# Designing a minibinder for bacterial bis(5'-nucleosyl)-tetraphosphatase

The binder covers a patch of leucine and methionine side chains, bordered by polar loops, an acidic stretch and the end of a helix, on the bacterial enzyme bis(5'-nucleosyl)-tetraphosphatase (asymmetrical). All structures and outcomes here come from computation, with no affinity measured.

Target: MRKLKSCGVIVMRLQPQMSFLLLRYPERYDLPKGHLESGEDDLTCALRELYEETGIQANDIDIDPDFRFTDIYKTRYKRFPGEKIEKTLVIFLGLLKEDVKVKLDGHISYQWVEWNPPHNIQERTINPLLDHLQRYLSQK

Starting binder: MMTASEVVRELQRSPVFSSSPPDISEAEARAELRRYKERLDRLAREDLLPPAPTALIRRALEIRAARLGGWEF

Each mutant is made from the template, the best design so far. Mutated residues always belong to the binder.

## 1. P53→A + A55→F

In helix 3, P53 rests on target M18 and A55 on target L137. What does P53→A + A55→F do?

Prediction: The mutant scores above the starting binder and becomes the template. A53 only grazes target L14 and M18, while F55 spreads across target Y136, L137 and Q139. The ring probably buries more surface, though either mutation could contribute.

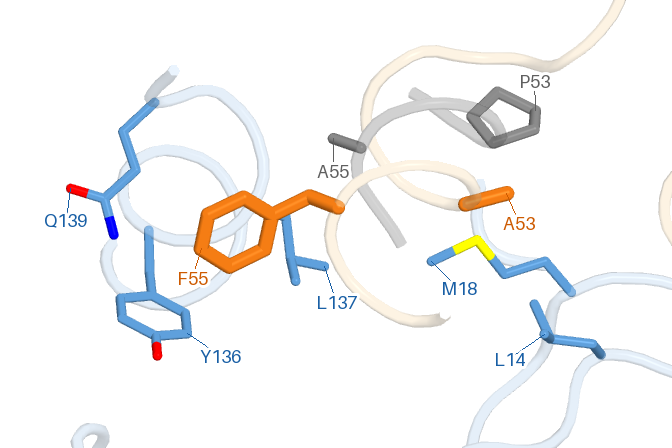
P53→A + A55→F (old side chains gray, new orange) with target L14, M18, Y136, L137 and Q139 (blue). Only one of the repeated predictions is pictured each time, with dashes for its possible hydrogen bonds; the description keeps to bonds found in a majority of the models.

## 2. Q12→N + R59→L

Q12 touches target K97 and E98, and R59 forms salt bridges with target D64 and D66. How does Q12→N + R59→L fare?

Prediction: It is predicted to weaken binding. N12 scarcely reaches target K97, and L59 touches target D64 but forms no salt bridge. Lost charge pairing is a likely cost.

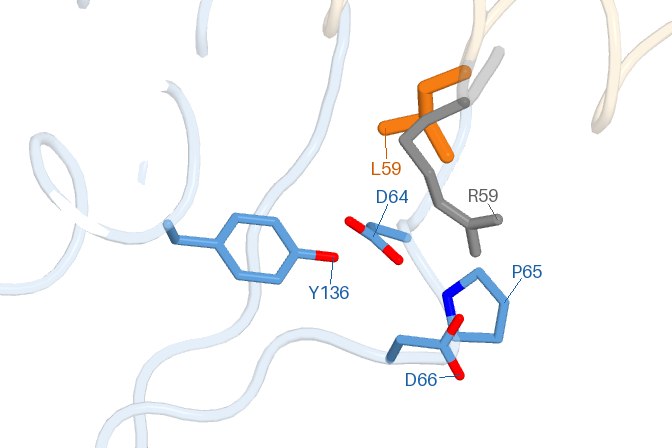
R59→L with target D64, P65, D66 and Y136.

## 3. R9→M + R64→A

R9 hydrogen-bonds to target Q15 and pairs with target E98, while R64 pairs with target D62 near the target's like-charged K97. What follows from R9→M + R64→A?

Prediction: The mutant scores far below the template and cannot be placed reliably on the target. Removing both salt bridges may be responsible.

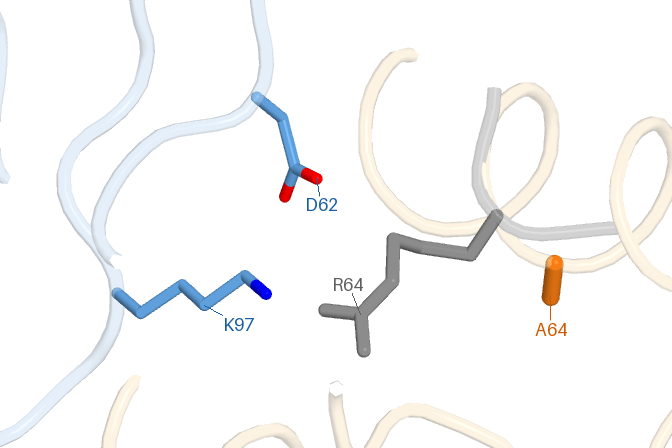
R64→A, overlaid on the template's pose, with target D62 and K97.

## 4. V8→L + L56→K

V8 touches target L14, and L56 sits among target M12, M18, L95 and L137. What is expected of V8→L + L56→K?

Prediction: Binding is predicted to weaken sharply, and no dependable complex emerges. Burying a lysine's charge among nonpolar side chains is the likelier problem, although it is not tested alone.

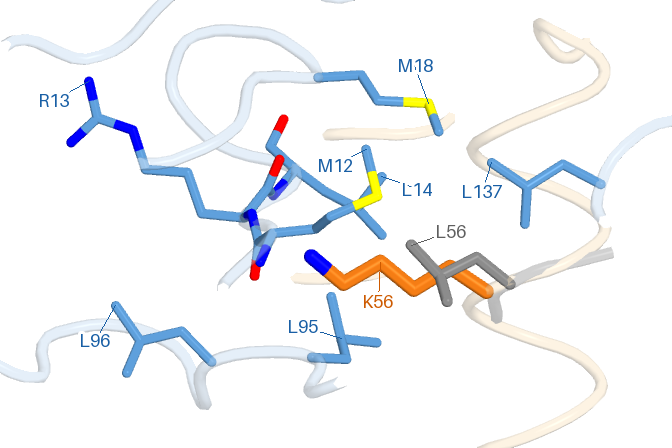
L56→K, overlaid on the template's pose, with target residues including M12, M18, L95 and L137.

## 5. F55→R + L56→S

F55 covers target Y136, L137 and Q139, beside binder L56 on the nonpolar patch. Where does F55→R + L56→S rank?

Prediction: It scores far below the template, with its placement uncertain. A charged residue and a small polar one probably cover this oily surface poorly.

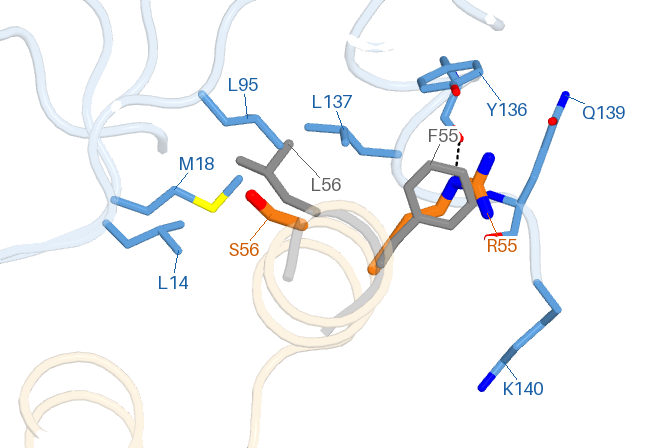
F55→R + L56→S with target residues including M18, L95, Y136 and L137.

## 6. A53→F + R59→N

A53 brushes target L14 and M18, and R59 pairs with target D64 and D66. What happens with A53→F + R59→N?

Prediction: The pair is predicted to weaken binding greatly, leaving no trustworthy pose. Asparagine cannot replace the salt bridges, and the added ring may crowd the interface.

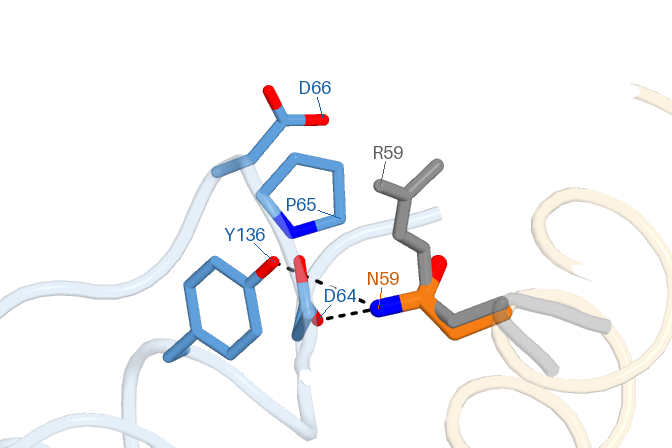
R59→N with target D64, P65, D66 and Y136.

## 7. Y36→L + I63→F

Y36, in helix 2, has no lasting target contact, while the binder's I63 touches target D64 and P65. How does Y36→L + I63→F compare?

Prediction: This mutant scores far above the template and replaces it. L36 stays off the target, F63 lies along target D62, I63, D64 and P65, and binder R59 gains a hydrogen bond to target Y136. The broad ring plausibly fits this stretch better, though L36 could help through the binder's fold.

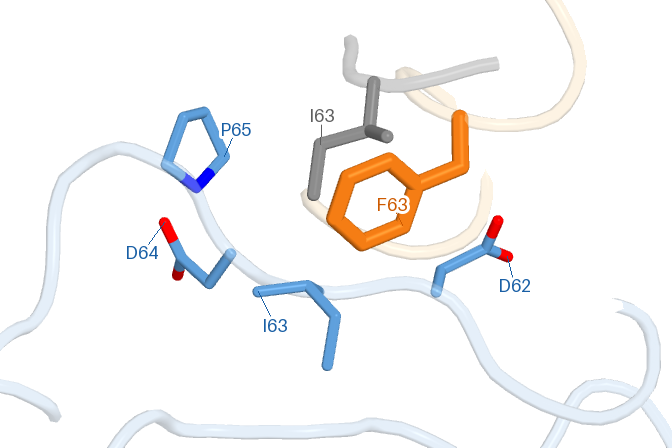
Binder I63→F with target D62, I63, D64 and P65.

## 8. Q12→R + S20→G

Q12 now hydrogen-bonds to target Q15, and S20 sits in a loop without stable target contact. What does Q12→R + S20→G change?

Prediction: It scores about level with the template, which is kept. R12 hydrogen-bonds to the backbone of target K97 and pairs with target E98, while G20 stays unengaged. One polar attachment seems to substitute for another.

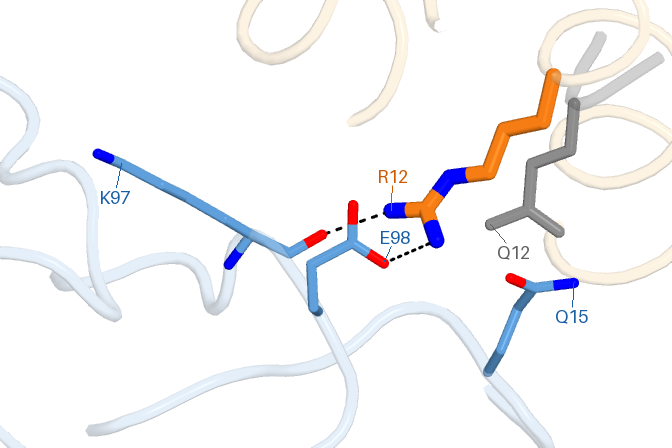
Q12→R with target Q15, K97 and E98.

## 9. Q12→L + F55→W

With Q12 bonded to target Q15 and F55 on target Y136, L137 and Q139, what comes of Q12→L + F55→W?

Prediction: Predicted binding is essentially unchanged, and the template stays. L12 rests on target Q15, but the binder sits differently, bringing W55 onto target D62 through P65. The tie therefore does not show that tryptophan fits the phenylalanine's site.

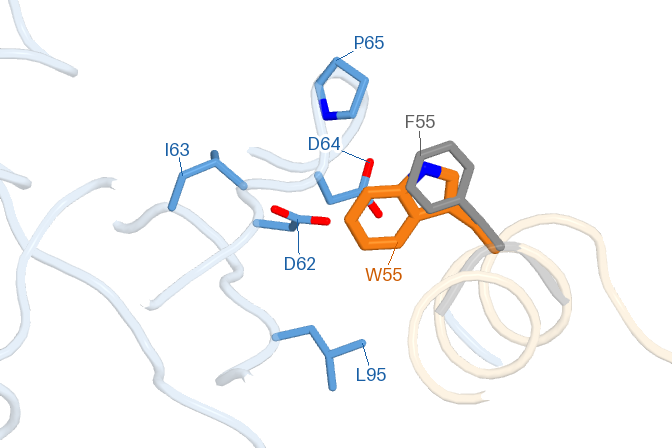
F55→W, with the old binder overlaid on the new pose, beside target D62, I63, D64, P65 and L95.

## 10. L56→M + R67→L

L56 contacts target M12, L14 and L95, while R67 pairs with target D62 and leans on target K97. What is the effect of L56→M + R67→L?

Prediction: The mutant scores far below the template. M56 reaches target M12, M18, L93, L95 and L137, but L67 disengages. Wider nonpolar contact apparently fails to offset the lost salt bridge.

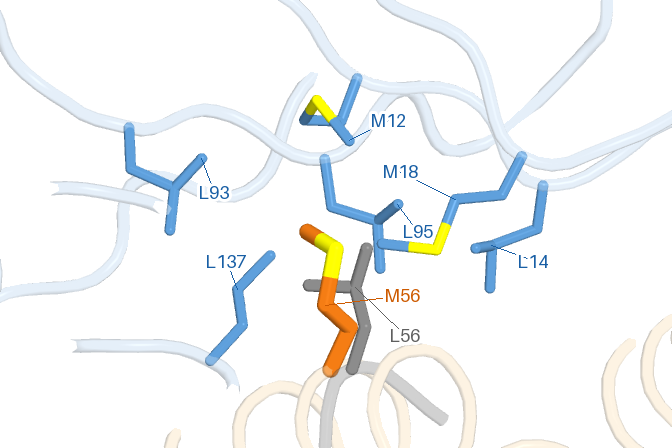
L56→M with target M12, L14, M18, L93, L95 and L137.

## 11. R59→H + R67→G

R59 engages target D64, D66 and Y136, and R67 pairs with target D62. How does R59→H + R67→G score?

Prediction: Far below the template, without a reliable pose. Both positive charges facing the acidic stretch are likely lost, and glycine may also loosen helix 3.

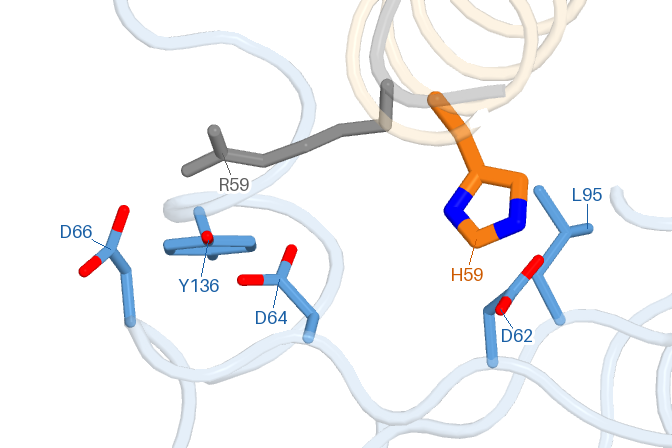
R59→H, overlaid on the template's pose, with target D62, D64, D66, L95 and Y136.

## 12. F55→E + I57→F

F55 lies against target Y136, L137 and Q139, and I57 against target L14. What does F55→E + I57→F bring?

Prediction: It is predicted to weaken binding severely, and the binder finds no settled position. Glutamate probably suits the ring's nonpolar site poorly, and F57 may be too bulky.

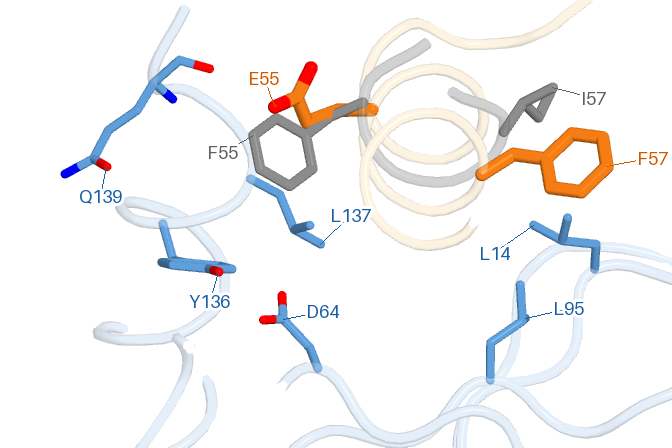
F55→E + I57→F with target residues including L14, Y136, L137 and Q139.

## 13. S5→Y + R9→H

In helix 1, S5 hydrogen-bonds to target Q15 and the backbone of target P16, while R9 now only skims target Q15. How does S5→Y + R9→H perform?

Prediction: It falls far below the template. Both new rings touch target Q15, and Y5 also meets target P16, but the serine's hydrogen bonds disappear. Packing seems a poor substitute on this loop.

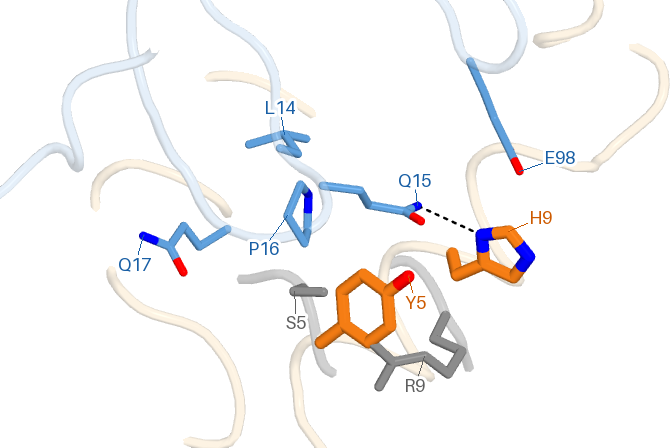
S5→Y + R9→H with target L14, Q15, P16, Q17 and E98.

## 14. F55→H + R59→N

F55 and R59 both meet target Y136, and R59 also pairs with target D64 and D66. What results from F55→H + R59→N?

Prediction: Much weaker binding is predicted. H55 touches target L137 and hydrogen-bonds to the backbone of target Y136, while N59 hydrogen-bonds to target D64 and Y136. These bonds apparently cannot replace the salt bridges and the more hydrophobic ring.

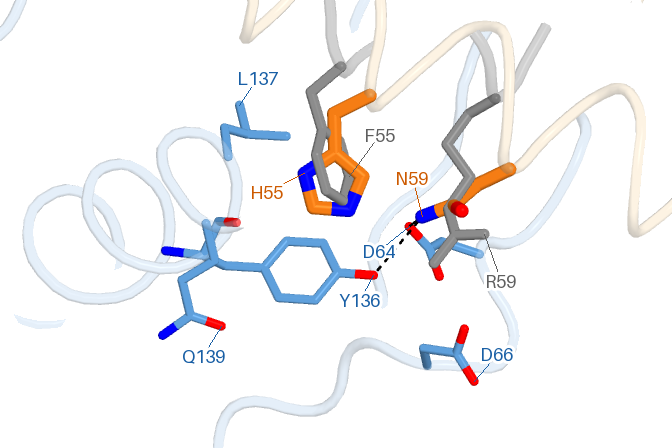
F55→H + R59→N with target D64, D66, Y136, L137 and Q139.

## 15. A4→R + R9→M

A4 nestles against target M18, and R9 grazes target Q15. Where does A4→R + R9→M land?

Prediction: The mutant scores far below the template. R4 makes no lasting contact, M9 still only grazes target Q15, and binder Q12 and R59 lose hydrogen bonds. Arginine may be too large and polar for the alanine's place.

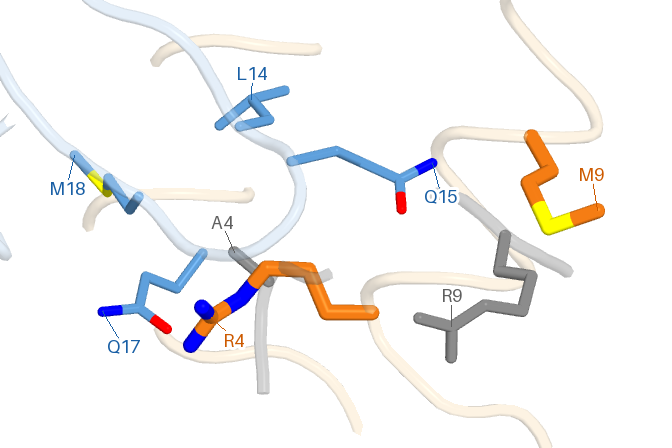
A4→R + R9→M with target L14, Q15, Q17 and M18.

## 16. E38→R + T54→V

Neither E38 in helix 2 nor T54 in helix 3 consistently touches the target. What is expected of E38→R + T54→V?

Prediction: The pair is predicted to weaken binding greatly. Neither new residue engages the target, and binder A4 loses its contact with target M18. The contacts do not explain so large a drop.

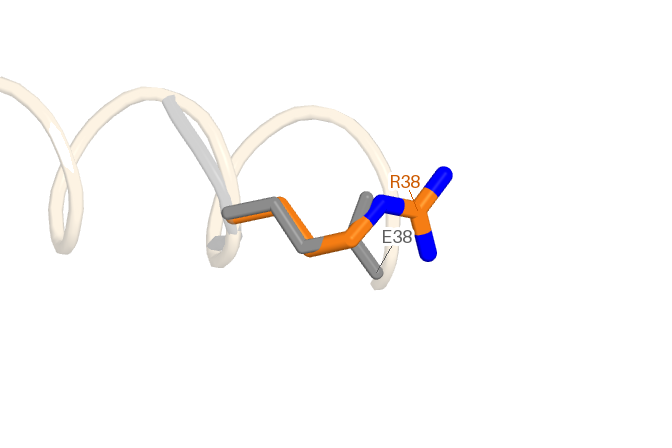
E38→R, with no target residue near enough to draw.

## 17. F55→I + A60→S

F55 spans target Y136, L137 and Q139, and A60 just reaches target L95. How does F55→I + A60→S fare?

Prediction: It scores far below the template. I55 keeps only target L137, while S60 still skims target L95. Reduced coverage may be the cause, as may a hydroxyl beside leucine.

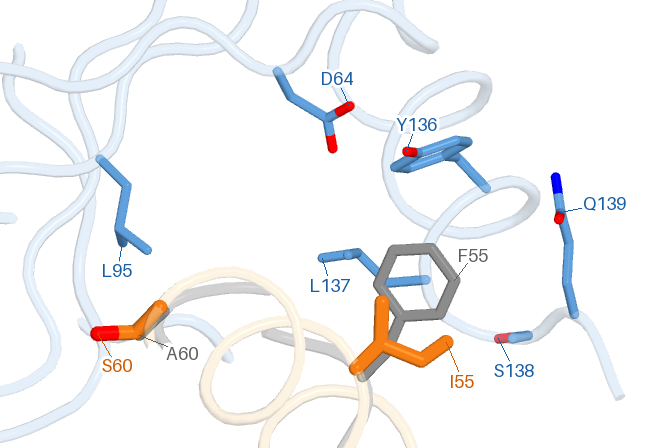
F55→I + A60→S with target residues including L95, Y136, L137 and Q139.

## What the target wants

The best design is mutant 7, which carries Y36→L + P53→A + A55→F + I63→F. It scores far above the starting binder, with a confidently modelled interface.

Final binder: MMTASEVVRELQRSPVFSSSPPDISEAEARAELRRLKERLDRLAREDLLPPAATFLIRRALEFRAARLGGWEF

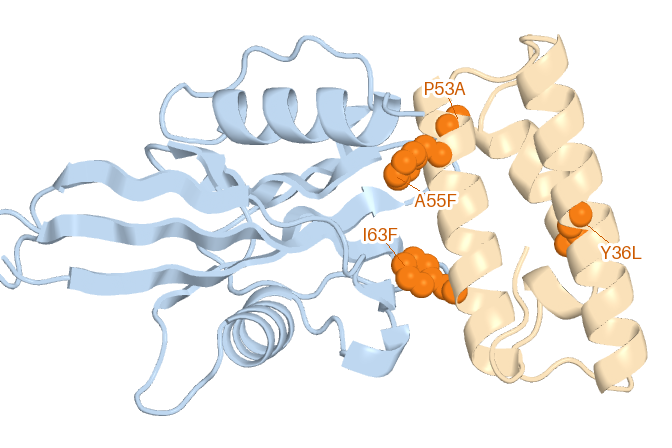
The final complex, target pale blue and binder pale orange, with side chains that differ from the start as orange spheres.

The predictions favor a helix 3 that combines hydrophobic packing with positive charge. That means phenylalanine at 55 against target Y136 and L137, leucine at 56 on target M12, L14 and L95, and phenylalanine at 63 along target D62 through P65. Arginines at 59 and 67 complement the target's D62, D64 and D66.

In helix 1, they favor small residues, with alanine at 4 on target M18 and serine at 5 hydrogen-bonding to target Q15 and P16. Binder position 12 appears more tolerant.

They disfavor charged or polar residues at binder positions 55 and 56, bulk at 4 and 5, and loss of the arginines facing the aspartates. Even mutations outside the interface can be costly. Because every mutant carries a pair of mutations, each single-position preference remains an inference.